The target is a plasmid stabilization system protein from Pasteurellaceae.

Target sequence: MVPEMPPKKYVVSPQAHTNLENIFLNVAFYTCSYQSSEKLFDELFGTFELLALFPTMGIKGNLNGTREFYKRGYRIVYEVQDEYVIILAVLHCKQNIHKE

Starting minibinder sequence: SEEKSRELIREALKVVFLNEDIEDPEIRLEQEKNILRALAEQFPSYAEEFRELEERLAKNPEEVRRLLREVALQ

Structure prediction before any mutation:
Amino acid sequence: MVPEMPPKKYVVSPQAHTNLENIFLNVAFYTCSYQSSEKLFDELFGTFELLALFPTMGIKGNLNGTREFYKRGYRIVYEVQDEYVIILAVLHCKQNIHKE
Amino acid sequence: SEEKSRELIREALKVVFLNEDIEDPEIRLEQEKNILRALAEQFPSYAEEFRELEERLAKNPEEVRRLLREVALQ
Repeated sequence: MVPEMPPKKYVVSPQAHTNLENIFLNVAFYTCSYQSSEKLFDELFGTFELLALFPTMGIKGNLNGTREFYKRGYRIVYEVQDEYVIILAVLHCKQNIHKE
Repeated sequence: SEEKSRELIREALKVVFLNEDIEDPEIRLEQEKNILRALAEQFPSYAEEFRELEERLAKNPEEVRRLLREVALQ
């Protein structure tokens, strides 16, 4: 029997949960569409699943022990443990805007 | 299995590698390199292919991005 690699797990911290709630509401508000927020959430949570499977995909973060992965204009801050990944925060990545 | 590995690789490329909305080109490139390295770590039988892609990405990123988009969308 060829063993299949079991998927690793992720957990969402209370801070990241609050971040995600705010993202959902803000996107729904600015787009006038809950469907747009749901689509964004599908992409973000799908990314969390992939980070659990491939924990080193993220760039090493400023804080010791953290990594960051960029998706859809958001910066996902996470920490790698032996058997799971902790999603610590989901922050709007400030894009370079034309300020002049 | 190899078929399941190929499907997981394609899904990862589709969902995470093709992130065109990273405006900082150094961050985009570093993240793309990390993705290829992570795939090489997890799938040793494809490690040489991913290492070659990483080298090509550093020299001609748009060529590699186009190639990987085609692979991801098959």

All structures and binding effects here are computed, not measured.

Note re the binder swaps isoleucine 35 to glutamate and glutamate 41 to aspartate: the pair greatly weakens predicted affinity. In the starting design, Ile35 on helix 2 rests against the target's Met57 and Phe69, and binder Glu41 hydrogen-bonds to target Thr56. The variant cannot be placed reliably, so its contacts are unknown. Burying a charge on a hydrophobic patch is a likely cost, though either swap could contribute.

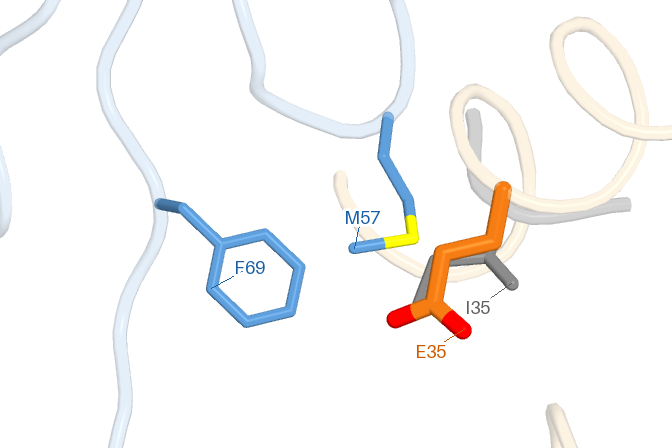
Isoleucine 35 to glutamate, with the old side chain gray, the new one orange, and target Met57 and Phe69 blue. Dashes in these pictures mark polar contacts in a single prediction; only those that persist from model to model count as bonds in the text.

If serine 1 to tyrosine, alanine 12 to glutamate and aspartate 21 to glutamate are introduced, the predicted verdict for binding is impairment. Binder position 1 makes no lasting contact either way. The binder's Glu21 gains a salt bridge to target Arg72 but loses a hydrogen bond to the target's Gly73 backbone. Binder Ala12 only grazes target Leu50 and Phe54, whereas its replacement presses on Phe54, perhaps a poor neighbor for a carboxylate.

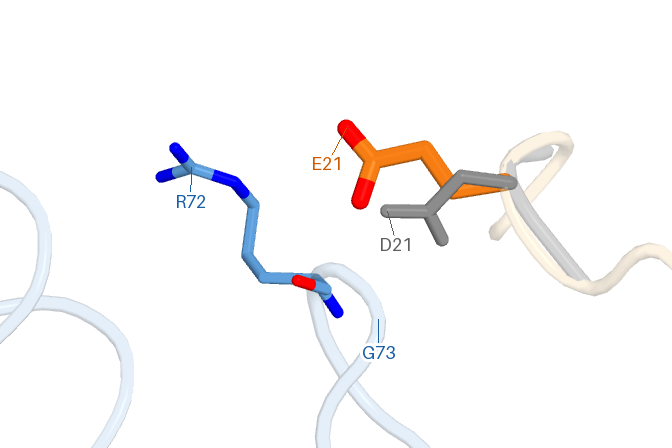
Aspartate 21 to glutamate, with target Arg72 and Gly73.

It seems that the isoleucine 35 to tryptophan design binds far less strongly in the model than the running best, still the starting sequence. Tryptophan keeps the contact with target Met57 but loses Phe69, and the binder's neighboring Asn34 also comes off Met57. Since the new side chain is hydrophobic too, the problem is probably its bulk or shape.

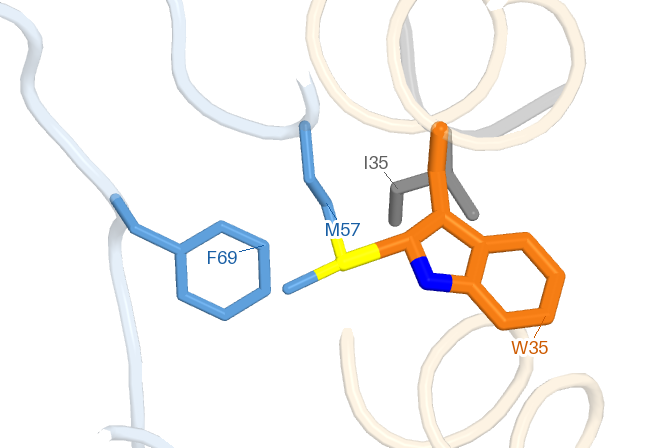
Isoleucine 35 to tryptophan, beside target Met57 and Phe69.

Note re isoleucine 27 to tyrosine and isoleucine 35 to histidine: together they sharply weaken predicted affinity. Both lie on binder helix 2, where Ile27 covers target Tyr70 and Ile35 covers target Met57 and Phe69. No dependable bound structure emerges. More polar rings may fit these surfaces less well than branched aliphatic chains, but the effects cannot be separated.

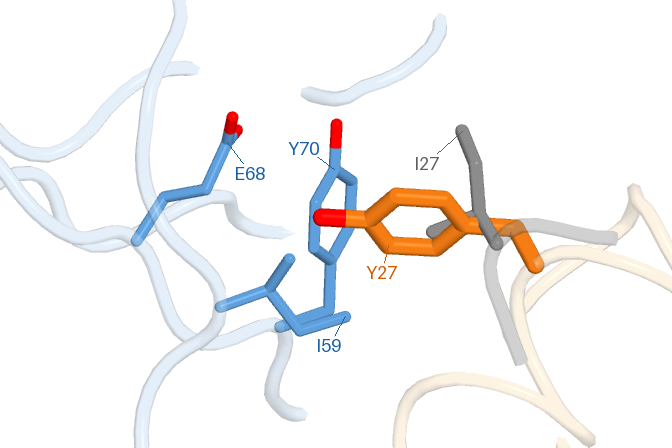
Isoleucine 27 to tyrosine, with target Ile59, Glu68 and Tyr70.

If glutamate 30 to glutamine and isoleucine 35 to glutamate are introduced, the computed verdict is severe impairment. Binder Glu30 lies against target Ile59 beforehand, and the variant's placement is too uncertain to read. Both designs with glutamate at binder position 35 fare badly, which suggests that the target's Met57 and Phe69 patch tolerates that charge poorly.

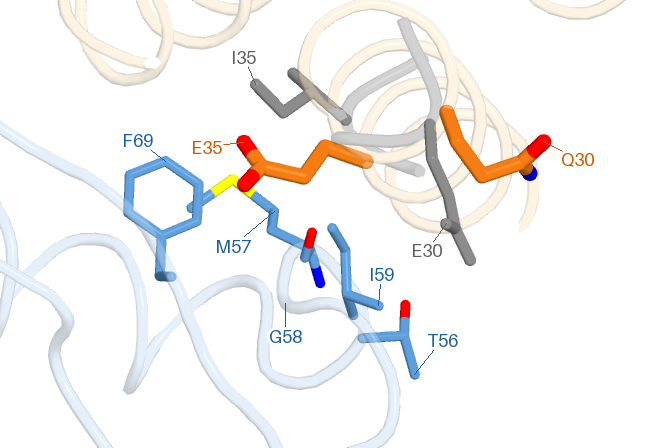
Isoleucine 35 to glutamate and glutamate 30 to glutamine, overlaid on the earlier pose, with target Thr56, Met57, Gly58, Ile59 and Phe69.

It seems that the design with leucine 18 to glycine and asparagine 19 to aspartate has stronger predicted binding than the running best. Binder Asn19 touches target Lys71 and hydrogen-bonds to the Tyr70 backbone, while aspartate bonds to the target's Arg72 backbone instead. Binder Asp21 also gains a salt bridge to that arginine. Position 18 stays off the target, though glycine at the end of helix 1 may help the acidic loop settle. Both swaps carry forward.

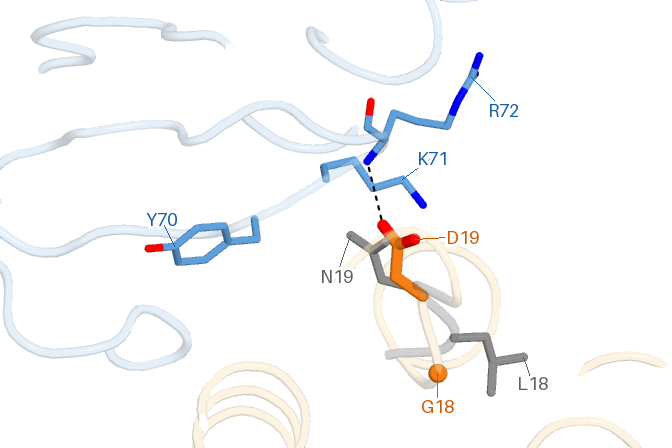
Asparagine 19 to aspartate and leucine 18 to glycine, with target Tyr70, Lys71 and Arg72.

Note re glutamate 11 to leucine, leucine 39 to aspartate and serine 45 to alanine: the set greatly weakens modelled affinity. Binder position 11 only brushes target Leu50 before and after, and position 45 remains unengaged. The clearest change is on binder helix 2, where Leu39 sits against target Phe54 and aspartate hardly reaches it. Losing that hydrophobic cover plausibly contributes, as may the lost backbone hydrogen bond between binder Val15 and target Lys71.

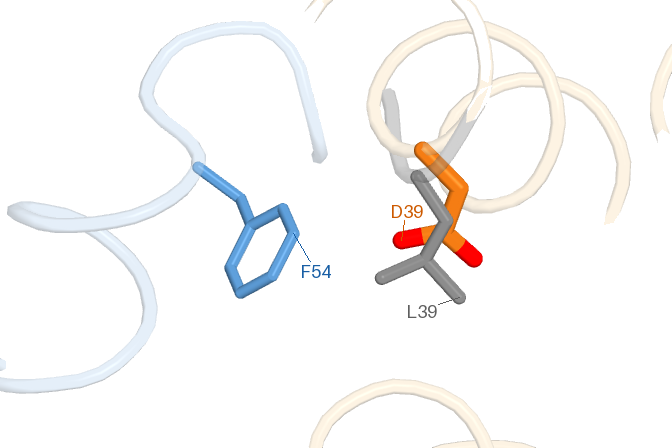
Leucine 39 to aspartate, beside target Phe54.

If valine 15 to asparagine and asparagine 60 to serine are introduced, the predicted verdict is essentially no change. Asparagine at position 15 on binder helix 1 keeps valine's contact with target Leu50 and its backbone hydrogen bond to target Lys71, which may explain the tolerance. Binder position 60 has no stable contact in either form. Neither swap is kept.

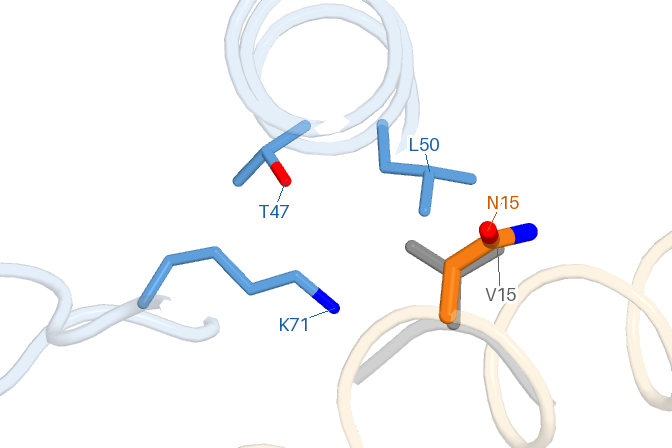
Valine 15 to asparagine, with target Thr47, Leu50 and Lys71.

It seems that the design with glutamate 23 to tyrosine and asparagine 34 to tryptophan binds less strongly in the model than the running best. Binder position 23 stays clear of the target. Tryptophan spreads across the target loop from Met57 to Lys60, but gives up asparagine's hydrogen bond to the Gly58 backbone. Binder Val15 also loses its bond to target Lys71. Wider contact apparently does not repay these losses.

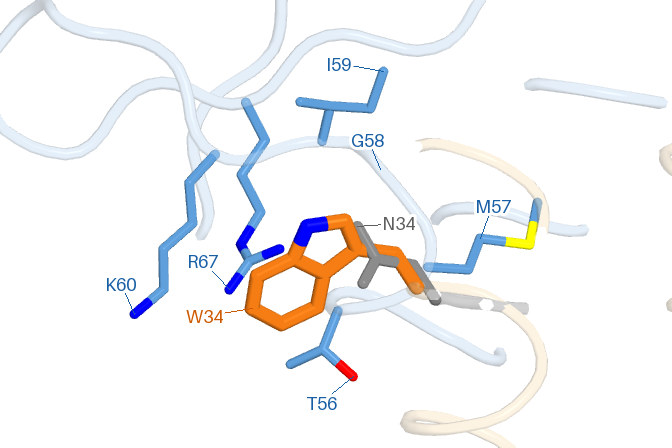
Asparagine 34 to tryptophan, with target Thr56, Met57, Gly58, Ile59, Lys60 and Arg67.

Note re glutamine 31 to valine: it weakens predicted affinity. From binder helix 2, Gln31 reaches the target's Ile59, Phe69 and Tyr70 and hydrogen-bonds to the Tyr70 backbone. Valine retains only Phe69. It is shorter and has no amide to offer the target strand, which probably accounts for the decline.

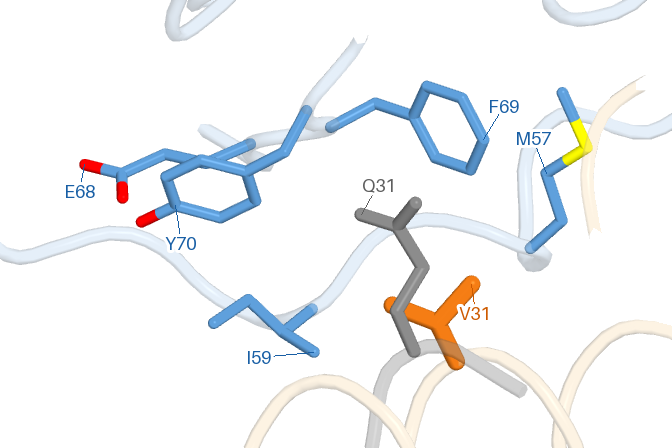
Glutamine 31 to valine, with target Met57, Ile59, Glu68, Phe69 and Tyr70.

If glutamate 11 to arginine is introduced, the computed verdict for binding is improvement. Glu11 on binder helix 1 merely skims target Leu50. Arginine lies along that leucine and forms a salt bridge with target Glu49, so it likely adds packing while turning charge repulsion into attraction. Binder Ala12 and Val15 also pick up target Phe54 and Phe69 respectively, although some packing on target Met57 is lost. This design becomes the running best.

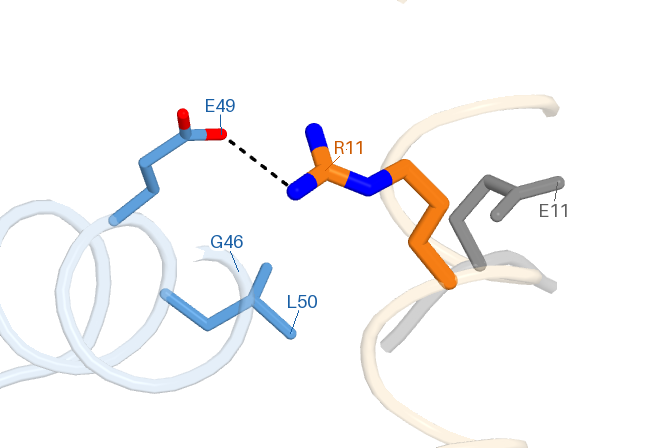
Glutamate 11 to arginine, with target Gly46, Glu49 and Leu50.

It seems that the design with serine 1 to alanine and arginine 11 to lysine has weaker predicted binding than the running best. Lysine preserves both the salt bridge to target Glu49 and the Leu50 contact, and alanine gives up only a faint touch on target Glu4. These direct contacts explain little, though binder Leu8 and Gln42 lose target Met5, and binder Ile35 loses target Phe54.

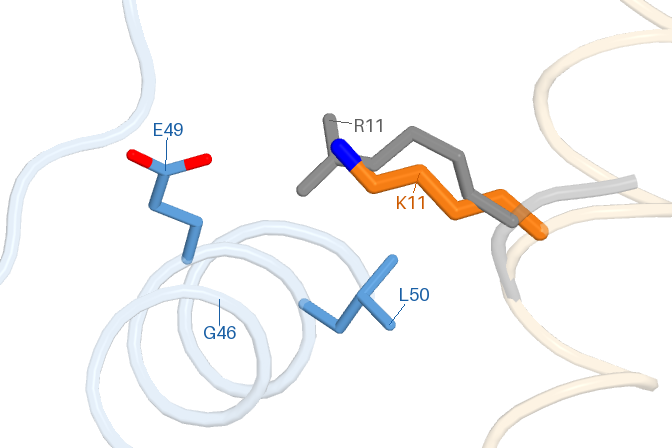
Arginine 11 to lysine, with target Gly46, Glu49 and Leu50.

Note re valine 16 to alanine and glutamine 31 to glutamate: the pair greatly weakens expected affinity. Binder position 16 still meets target Phe69, and binder Glu31 keeps glutamine's contacts with target Phe69 and Tyr70, including the hydrogen bond. The contacts therefore do not account for so large a drop. A partly buried charge, thinner packing from alanine, or both could be responsible.

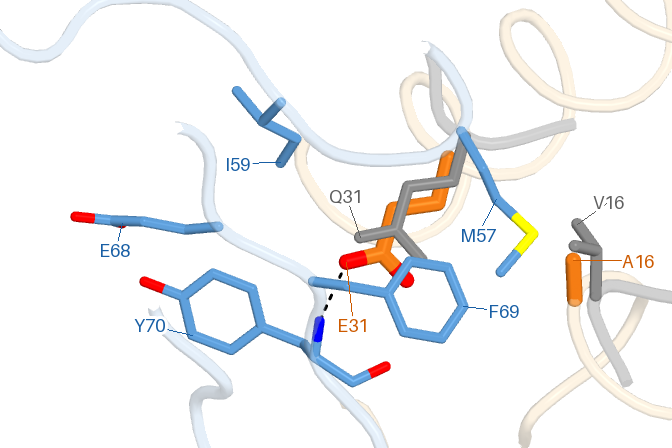
Glutamine 31 to glutamate and valine 16 to alanine, with target Met57, Ile59, Glu68, Phe69 and Tyr70.

If arginine 11 to glutamine and asparagine 34 to histidine are introduced, the predicted verdict is severe impairment. Glutamine loses the salt bridge to target Glu49 and scarcely meets Leu50, while binder Leu8 leaves target Met5, Leu53 and Phe54. Histidine leans on target Gly58 and Ile59 without asparagine's hydrogen bonds to the Thr56 and Gly58 backbone. Each helix gives up a polar anchor, and either loss may matter.

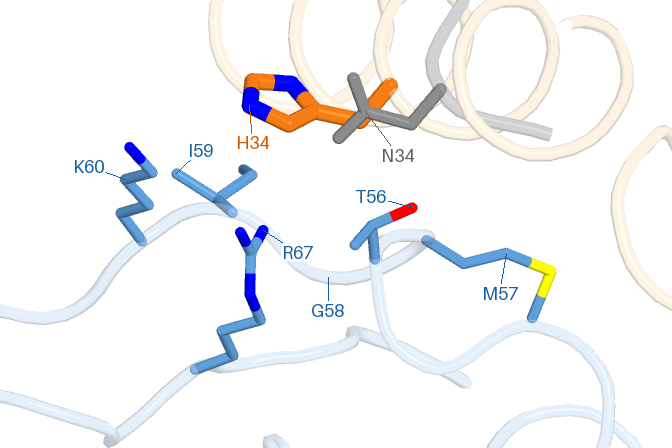
Asparagine 34 to histidine, with target Thr56, Met57, Gly58, Ile59, Lys60 and Arg67.

It seems that the design with lysine 4 to glutamate, isoleucine 22 to valine and serine 45 to glutamate binds more strongly in the model than the running best. Valine in the binder loop rests on target Tyr70 just as isoleucine does, and neither new glutamate holds a contact, so the swapped sites offer no clear explanation. A small shift in fit may help, since binder Val15 gains target Thr47 and Met57, and binder Asp19 trades its bond to the target's Arg72 backbone for a salt bridge to Lys71. All three swaps carry forward.

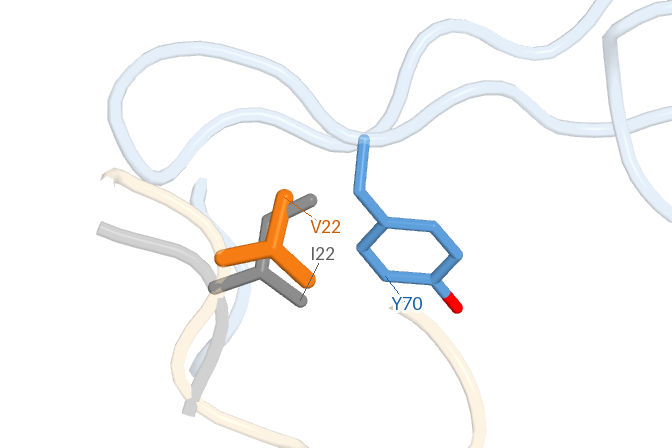
Isoleucine 22 to valine, beside target Tyr70.

Note re valine 15 to asparagine, now alone: it leaves predicted affinity about as is. Asparagine drops valine's packing against target Met57, Phe69 and Lys71, but keeps Leu50 and the backbone bond to Lys71. A new hydrogen bond to target Thr47 may compensate, and binder Asp21 moves its salt bridge from target Lys71 to Arg72. The running best keeps valine.

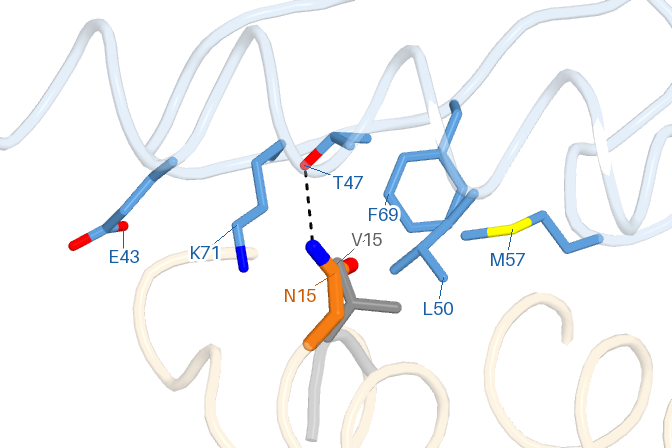
Valine 15 to asparagine, with target Glu43, Thr47, Leu50, Met57, Phe69 and Lys71.

If valine 15 to alanine, asparagine 34 to glycine and isoleucine 35 to alanine are introduced, the computed verdict is impairment. Binder Ala15 retains only its backbone bond to target Lys71. Glycine loses the hydrogen bonds to the target backbone from Thr56 to Gly58, and binder Ala35 reaches target Met57 but no longer Phe54. The smaller side chains probably leave the interface underfilled, though no single swap can be blamed.

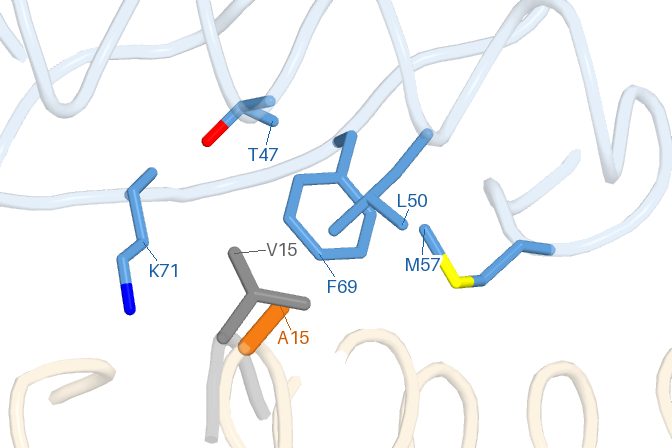
Valine 15 to alanine, with target Thr47, Leu50, Met57, Phe69 and Lys71.

It seems that the design with glutamine 31 to isoleucine and isoleucine 35 to valine has weaker predicted binding than the running best. Binder Ile31 keeps target Phe69 and Tyr70 and adds Ile59, but like valine at this position it lacks the hydrogen bond to the Tyr70 backbone. Binder Val35 holds target Met57 and loses Phe54. The missing amide and the shorter reach may both contribute.

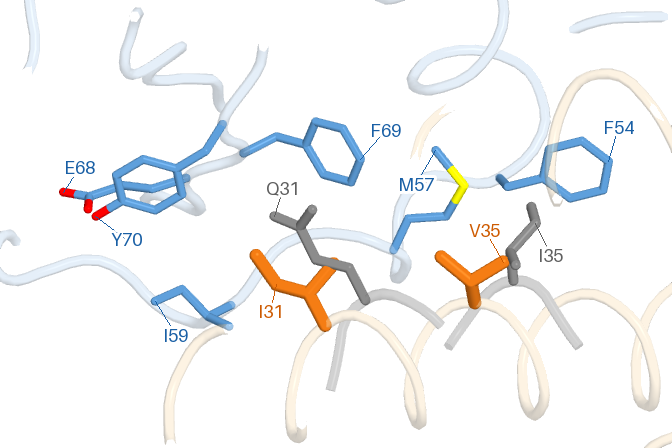
Glutamine 31 to isoleucine and isoleucine 35 to valine, with target Phe54, Met57, Ile59, Glu68, Phe69 and Tyr70.

The best design overall combines lysine 4 to glutamate, glutamate 11 to arginine, leucine 18 to glycine, asparagine 19 to aspartate, isoleucine 22 to valine and serine 45 to glutamate. It is predicted to bind far better than the start, with a confidently modelled interface.

Final sequence: SEEESRELIRRALKVVFGDEDVEDPEIRLEQEKNILRALAEQFPEYAEEFRELEERLAKNPEEVRRLLREVALQ

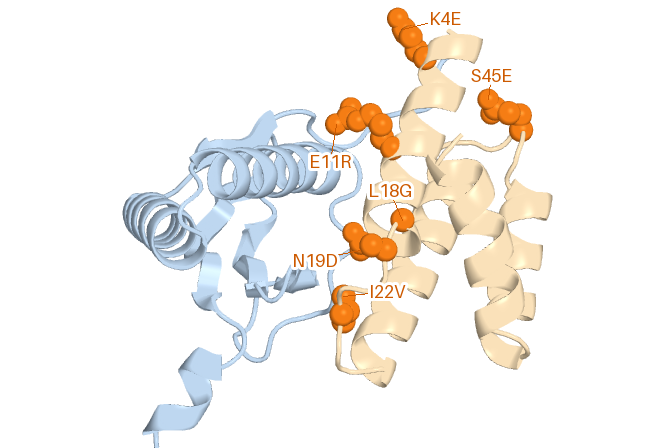
The whole final complex, with the target pale blue, the binder pale orange and side chains that differ from the start as orange spheres.

The predictions favor a binder that covers the target's Leu50, Leu53, Phe54, Met57, Phe69 and Tyr70 with mostly aliphatic side chains, here from binder positions 8, 12, 15, 16, 22, 27, 35, 38 and 39. Isoleucine is preferred at position 35, where every design with a replacement fares worse, although only tryptophan is tested alone. Position 15 is more forgiving and accepts valine or asparagine.

Around that core, the predictions favor the binder amides Gln31 and Asn34 for bonding to the target backbone, arginine at binder position 11 for pairing with target Glu49, and binder aspartates at 19 and 21 facing target Lys71 and Arg72. Largely on the evidence of combined swaps, they argue against acidic side chains at binder positions 12, 31, 35 and 39, against enlarging or shrinking Ile35, and against trading either amide's hydrogen bonds for extra packing.